Interviewer: What is the target, and where is the site?

Designer: It is a DNA-binding helix-turn-helix domain protein from unclassified Candidatus Rokubacteria. The binder, an antibody Fv, sits against its helices and a proline-rich loop. All structures and binding outcomes here are computed, not measured.

Interviewer: The target sequence is: MTSTPSTAPVSPAPTPVASQTAGYHGAVSEFKRRLIESTLHQARGNRTHAARALGLQRTYLLRLIRDLGVAAPPPPQRRRRSAA

The starting Fv, numbered sequentially along each chain, is: VH: EVQLVQSGAEVKKPGESLKISCKGSGYTKTFPIIGWVRQMPGKGLEWMGIIYIKYSDTRYSPSFQGQVTISADKSITTAYLQWSSLKASDTAMYYCARAKVVRGGIAFDLWGQGTLVTVSS VL: DIVMTQTPLSSPVTLGQPASISCRSSQSLLNDYDINQLSWLQQRPGQPPRLLIYEASKRDSGVPDRFSGSGAGTDFTLKISRVEAEDVGVYYCMQRVSEPGTFGGGTKVEIK

A model of the two together, with the target as the first chain:
Amino acid sequence: MTSTPSTAPVSPAPTPVASQTAGYHGAVSEFKRRLIESTLHQARGNRTHAARALGLQRTYLLRLIRDLGVAAPPPPQRRRRSAA
Amino acid sequence: EVQLVQSGAEVKKPGESLKISCKGSGYTKTFPIIGWVRQMPGKGLEWMGIIYIKYSDTRYSPSFQGQVTISADKSITTAYLQWSSLKASDTAMYYCARAKVVRGGIAFDLWGQGTLVTVSS
Amino acid sequence: DIVMTQTPLSSPVTLGQPASISCRSSQSLLNDYDINQLSWLQQRPGQPPRLLIYEASKRDSGVPDRFSGSGAGTDFTLKISRVEAEDVGVYYCMQRVSEPGTFGGGTKVEIK
Repeated sequence: MTSTPSTAPVSPAPTPVASQTAGYHGAVSEFKRRLIESTLHQARGNRTHAARALGLQRTYLLRLIRDLGVAAPPPPQRRRRSAA
Repeated sequence: EVQLVQSGAEVKKPGESLKISCKGSGYTKTFPIIGWVRQMPGKGLEWMGIIYIKYSDTRYSPSFQGQVTISADKSITTAYLQWSSLKASDTAMYYCARAKVVRGGIAFDLWGQGTLVTVSS
Repeated sequence: DIVMTQTPLSSPVTLGQPASISCRSSQSLLNDYDINQLSWLQQRPGQPPRLLIYEASKRDSGVPDRFSGSGAGTDFTLKISRVEAEDVGVYYCMQRVSEPGTFGGGTKVEIK
């Protein structure tokens, strides 16, 4: 039911992005997680390719994956990587 | 309370097709990663494959590639395991399992009750 | 494929005594964060598998503290400090640090 956007005043139905600093930060975090997840699936788990596609350093991407709880396939077949 | 509920036991003949299901209930969030595991009578566990439902990204263990199809219907939170032509050697218990995300990996913390498939010649 | 080797195949144990199960992997199970991606599952007779331990040493919710996991890299151990009747079943180690995921062959724990 919350319907449509922009009309009038909506109540809140958990309103889309209703508002609060916590809501803002939650929405931003969810967007980041979705973007990273989709990019990693498209890259078939290759973190180097995904980082390049996102314009990020690889080590920063690894931190985001951990911190945001990104659900991604393991890296493609190759040696187990060294520690970061 | 989250549960995985699998479809009921099946008795089939060789050559028949079959599609069994694993439905999540009680969860309202991001969709899961579902794996399928075979347990032949009296034997251990074997991974068949895993599906990342949100992205329709399916990964099969090599011995099951081309032997079964893993799929999902996001709209009803259900994953499927499907054979186009069953063999007697497909007689087994089949489990689905959901993963939670852990530090850069996954752990399968929720298991369905199992679906016994019997294929009698 | 990463081969997971469990020993012993069977572990008869007197009630109240400890049990120890070993799992060795053919390759390191450390991920990019140096966290071991090794799980232990319990399968009681006639029941589906149940997660006991993930990340080599972390107990899943609701798992009694008599279960503990240890080890790193390629060598892992599950210990039950005092075996109880409900602990009868088959225990599996499992990895999913690389595709495909693989299981150990299982260790049957039974009361003697």

Light-chain Asp34, in CDR-L1, has no stable target contact. Is Asp34Asn better, worse or a tie?

Designer: A predicted tie, so the start stays. Asn34 makes no lasting contact either, although light-chain Asp32 gains a salt bridge to target Arg58.

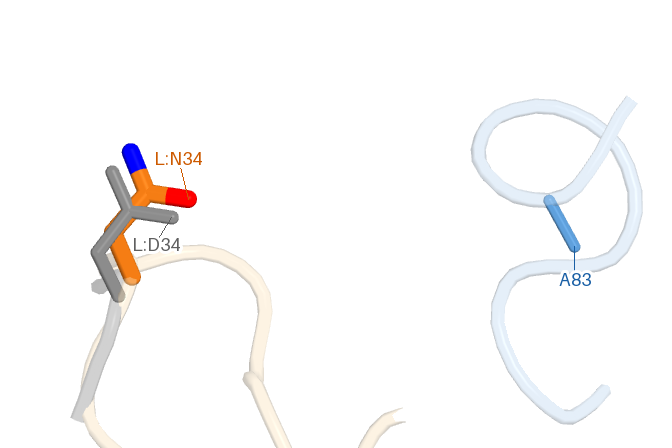
Light-chain Asp34Asn with target Ala83, showing the old side chain in gray, the new in orange and the target in blue. The close-ups each come from a single predicted structure, whose polar contacts are dashed; the text goes by what most predictions agree on, which may be fewer bonds.

Interviewer: Heavy-chain Tyr55, in CDR-H2, hydrogen-bonds to target Glu37 and lies against Glu37, Ser38 and His41. Is Tyr55Thr tighter, looser or the same?

Designer: Much looser, by prediction, with no reliable placement. Threonine is probably too short to cover that helix face.

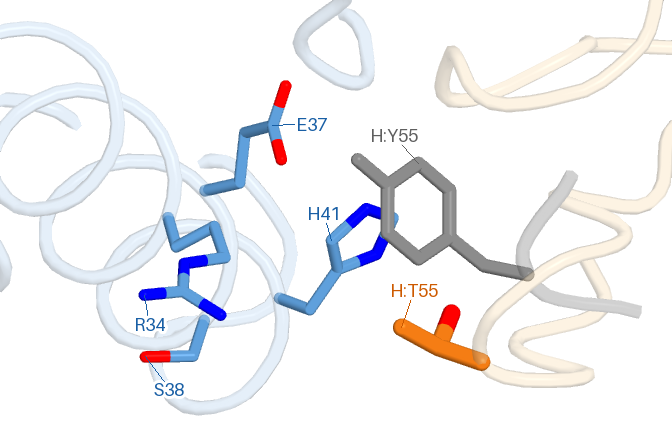
Heavy-chain Tyr55Thr with target Glu37, Ser38 and His41.

Interviewer: Heavy-chain Asp57 hydrogen-bonds to target His41, and light-chain Asp32 touches target Leu62. With Asp57Leu and Asp32Ser, does the Fv bind more or less avidly?

Designer: Far less avidly, the model suggests, and its position is uncertain. Leucine cannot keep that hydrogen bond, but either substitution could be responsible.

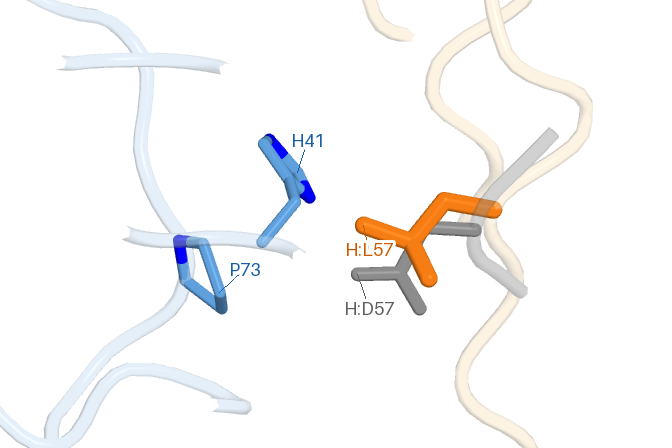
Heavy-chain Asp57Leu, overlaid on the earlier pose, with target His41 and Pro73.

Interviewer: Heavy-chain Tyr52 rests on target His41, Ala72 and Pro73, while light-chain Val97 grazes target Pro74. True or false: Tyr52Asp with Val97Tyr weakens binding.

Designer: True, predicted binding is far weaker, with no clear docking. Losing the ring between helix and loop may hurt, as may the added light-chain bulk.

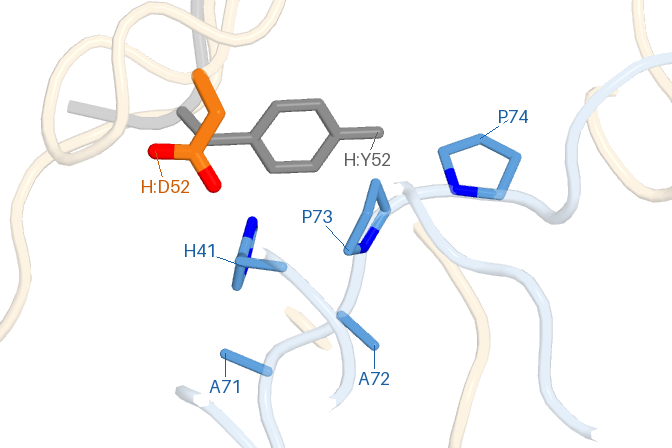
Heavy-chain Tyr52Asp with target His41, Ala72 and Pro73.

Interviewer: Heavy-chain Lys29, in CDR-H1, has no persistent target contact. How would you tag Lys29Glu: better, worse or tie?

Designer: A computed tie. The pose shifts, but Glu29 finds no steady partner, which may be why reversing the charge matters little.

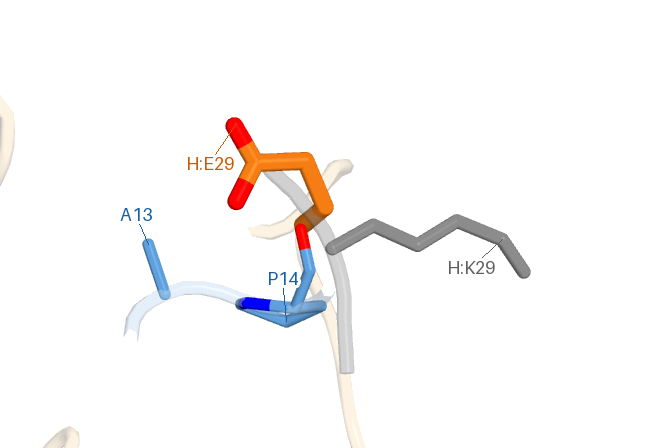
Heavy-chain Lys29Glu, with the old binder overlaid on the new pose, and target Ala13 and Pro14.

Interviewer: Heavy-chain Tyr55Trp changes the ring on target Glu37, Ser38 and His41, and light-chain Ser28Met changes a residue without stable contacts. Tighter, looser or the same?

Designer: About the same in the model, so the start remains the best design so far. Trp55 covers the same residues without the hydrogen bond, and Met28 stays unengaged. Considering threonine's result, aromatic coverage seems more important than that bond.

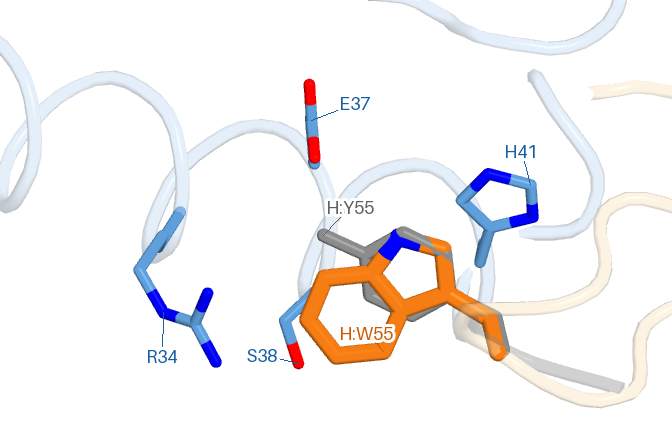
Heavy-chain Tyr55Trp with target Glu37, Ser38 and His41.

Interviewer: Heavy-chain Gly105, in CDR-H3, makes no lasting target contact. Does Gly105Tyr bind more or less avidly?

Designer: More avidly, the prediction says, and it becomes the best design so far. Tyr105 meets target Pro75, and light-chain Asp32 gains a salt bridge to target Arg58. Aromatic rings pack well against proline, which plausibly explains the gain.

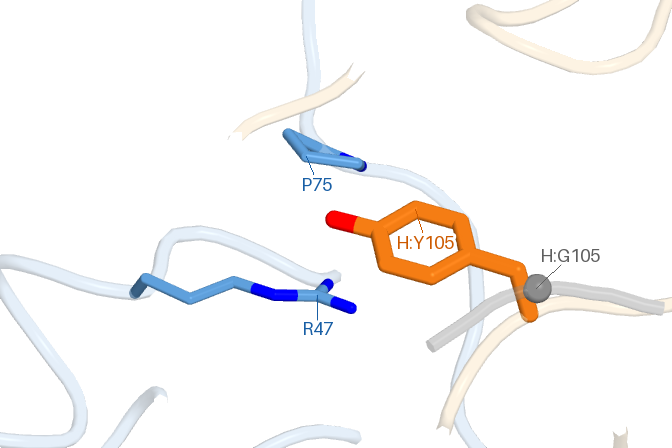
Heavy-chain Gly105Tyr with target Arg47 and Pro75.

Interviewer: Heavy-chain Arg59 touches target Pro73 and the like-charged Arg44. Light-chain Asp32 pairs with target Arg58 and touches Leu62. True or false: Arg59Lys with Asp32Phe weakens binding.

Designer: True, modelled binding falls sharply, leaving no dependable pose. Phenylalanine cannot form the salt bridge, though the lysine may also cost something.

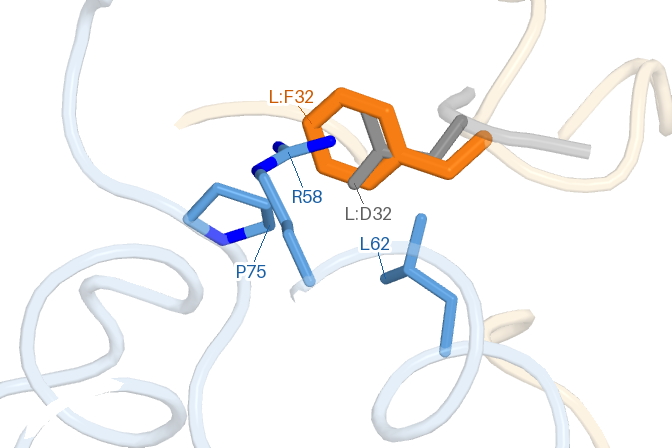
Light-chain Asp32Phe, overlaid on the earlier pose, with target Arg58 and Leu62.

Interviewer: Heavy-chain Tyr52 lies on target His41, Ala72 and Pro73, and heavy-chain Ile106 brushes Ala72. Is Tyr52Arg with Ile106Leu better, worse or a tie?

Designer: Far worse, as computed, and the mutant cannot be placed reliably. I suspect the lost aromatic ring, but neither substitution is isolated.

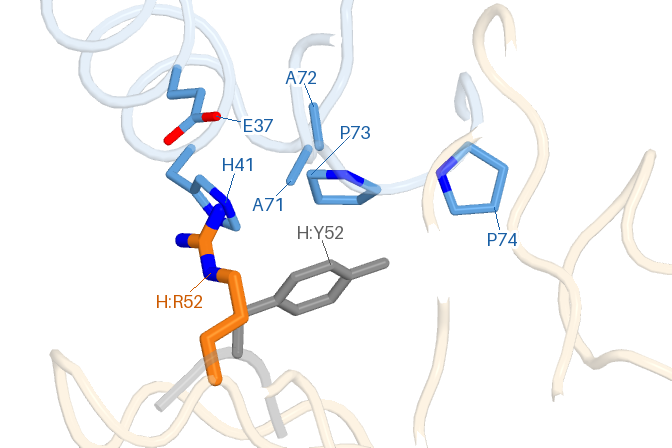
Heavy-chain Tyr52Arg, overlaid on the earlier pose, with target His41, Ala72 and Pro73.

Interviewer: On the heavy chain, Lys29 lacks a target partner and Ile106 just reaches target Ala72. Your verdict on Lys29Ser with Ile106Val?

Designer: About the same predicted binding, so neither is kept. Neither new residue holds a target contact, while light-chain Arg96 settles against target Pro74. Both substituted positions seem peripheral.

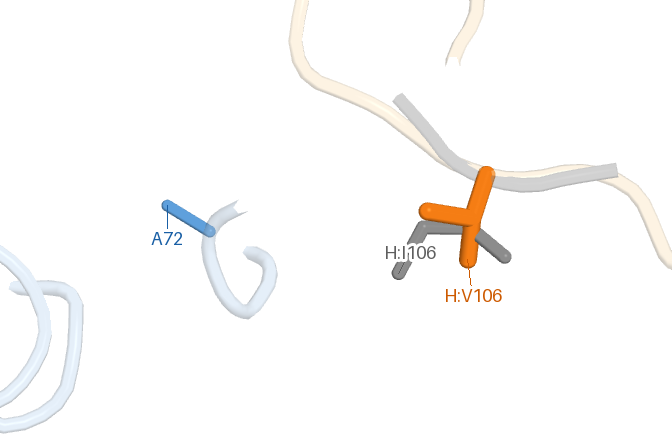
Heavy-chain Ile106Val with target Ala72.

Interviewer: Heavy-chain Val101 sits on target Gly69 and Ala71, and light-chain Glu99 on target Pro74. After Val101Ile and Glu99Leu, is binding more or less avid?

Designer: Much less avid, by prediction, with no convincing arrangement. Isoleucine might crowd the loop, or leucine might suit a polar spot poorly; the contacts cannot settle which.

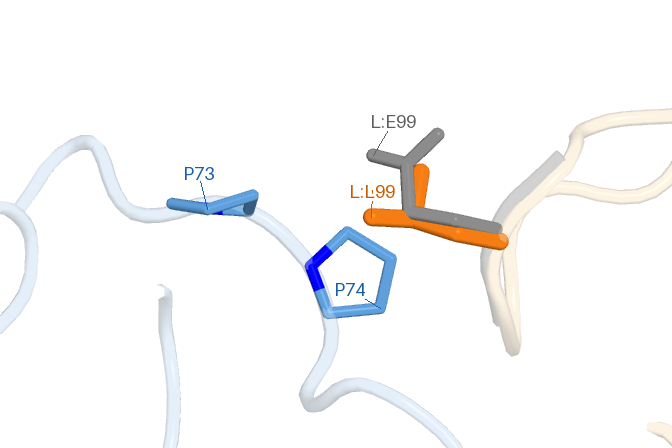
Light-chain Glu99Leu with target Pro73 and Pro74.

Interviewer: Heavy-chain Arg59 contacts target Arg44 and Pro73, and heavy-chain Tyr105 contacts target Pro75. True or false: Arg59Leu with Tyr105Lys weakens binding.

Designer: True, it is expected to be far weaker, and the pose is unresolved. Any relief of charge repulsion is probably outweighed by disturbed packing against the prolines.

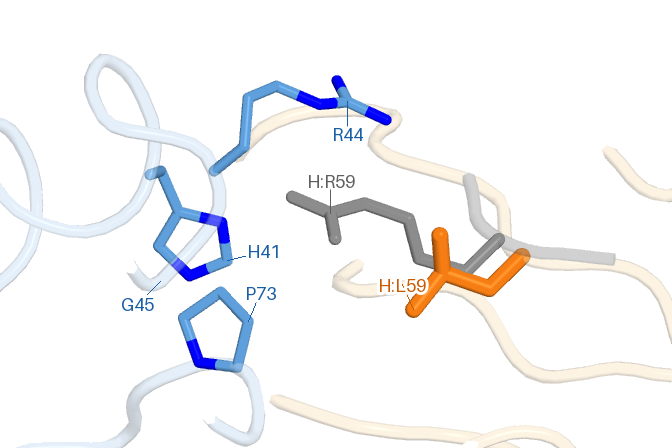
Heavy-chain Arg59Leu with target Arg44 and Pro73.

Interviewer: Heavy-chain Ile106Val alone trims the residue skimming target Ala72. Better, worse or tie?

Designer: A modelled tie, so isoleucine stays. Val106 loses that faint touch, and light-chain Arg96 again meets target Pro74. The extra methyl group appears dispensable.

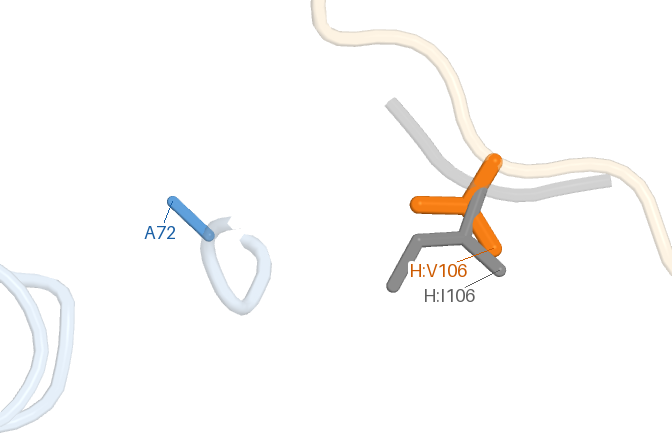
Heavy-chain Ile106Val with target Ala72.

Interviewer: Heavy-chain Phe31 has no stable target contact, while heavy-chain Lys54 now forms a salt bridge with target Glu37. Is Phe31Arg with Lys54Asp tighter, looser or the same?

Designer: Tighter in the prediction, making this the best design so far. Arg31 takes over the salt bridge to Glu37, hydrogen-bonds to the target's Gly69 backbone, and lies against target Arg33 despite their like charges. Asp54 pairs with target Arg34, which sits near Lys54 in the starting design. The charges seem better matched, though neither substitution can be credited alone.

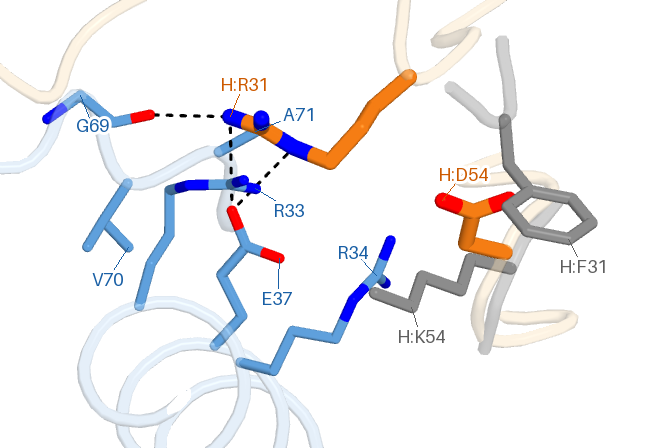
Heavy-chain Phe31Arg and Lys54Asp with target Arg33, Arg34, Glu37 and Gly69.

Interviewer: Heavy-chain Tyr52 still covers target His41, Ala72 and Pro73, and light-chain Asp32 engages target Arg58 and Leu62. Does Tyr52Asp with Asp32Glu bind more or less avidly?

Designer: Far less avidly, as modelled, without a trustworthy pose. Every mutant replacing Tyr52 with a charged residue fares badly, which points to that ring.

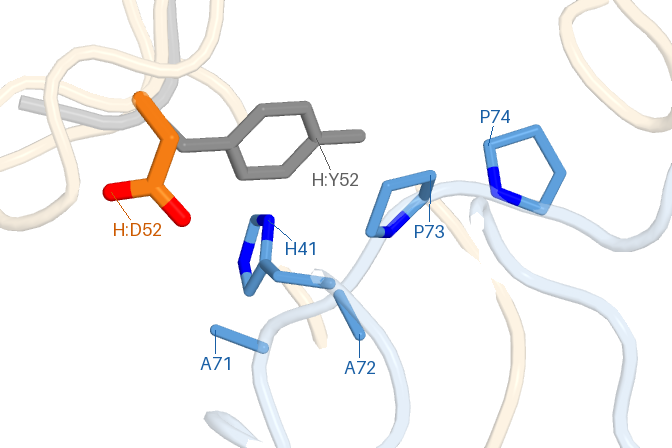
Heavy-chain Tyr52Asp, overlaid on the earlier pose, with target His41, Ala72 and Pro73.

Interviewer: Light-chain Asp32 bridges to target Arg58 and touches Leu62, while light-chain Arg96 grazes target Pro74. True or false: Asp32Glu with Arg96Ser weakens binding.

Designer: False, predicted binding strengthens, and both are kept. Glu32 stays on Leu62 but pairs with target Arg47, and Ser96 has no steady contact. Heavy-chain Tyr52 adds target Ala71, while heavy-chain Arg59 leaves target Arg44. The longer acid may help, as may shedding positive charge near an arginine-rich target. Glu32's tolerance here also implicates Tyr52Asp in the previous mutant.

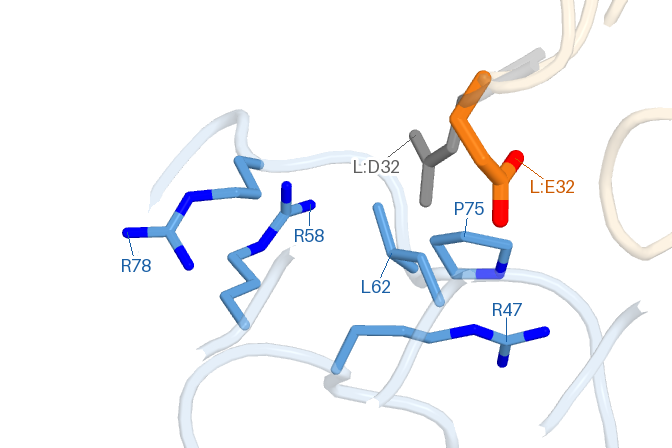
Light-chain Asp32Glu with target Arg47, Arg58 and Leu62.

Interviewer: Which design ranks highest overall?

Designer: The one carrying heavy-chain Phe31Arg, Lys54Asp and Gly105Tyr with light-chain Asp32Glu and Arg96Ser. Its predicted binding is far better than the start's, with moderate confidence in the interface.

Its sequence is: VH: EVQLVQSGAEVKKPGESLKISCKGSGYTKTRPIIGWVRQMPGKGLEWMGIIYIDYSDTRYSPSFQGQVTISADKSITTAYLQWSSLKASDTAMYYCARAKVVRGYIAFDLWGQGTLVTVSS VL: DIVMTQTPLSSPVTLGQPASISCRSSQSLLNEYDINQLSWLQQRPGQPPRLLIYEASKRDSGVPDRFSGSGAGTDFTLKISRVEAEDVGVYYCMQSVSEPGTFGGGTKVEIK

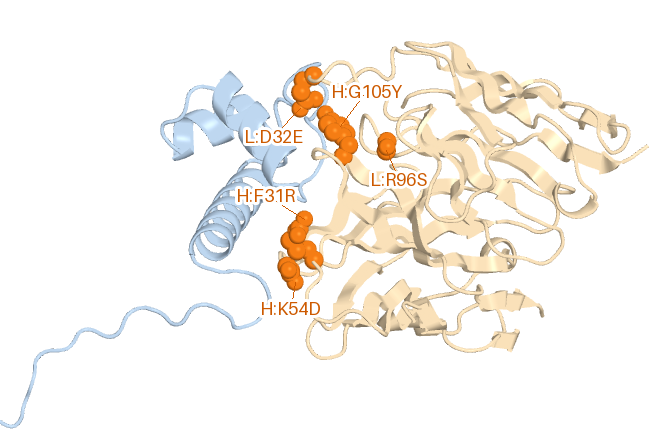
The final complex, with the target pale blue, the binder pale orange and side chains differing from the start as orange spheres.

Interviewer: What does this target want from a binder?

Designer: The predictions favor aromatic rings at three heavy-chain positions: tyrosine at 52 between target His41 and the loop, tyrosine or tryptophan at 55 on the helix, and tyrosine at 105 against the prolines. Heavy-chain Asp57 supplies a hydrogen bond to His41, while heavy-chain Arg59 and Val101 and light-chain Tyr33 and Glu99 add packing.

They also favor complementary charges: heavy-chain Arg31 facing target Glu37, and an acid at light-chain 32 facing target Arg47 or Arg58. Heavy-chain Asp54 may help, although its salt bridge is absent from the final model. They disfavor a small residue at heavy-chain 55 and, on the less certain evidence of paired substitutions, a charge at heavy-chain 52 or losing the acid at heavy-chain 57 or light-chain 32.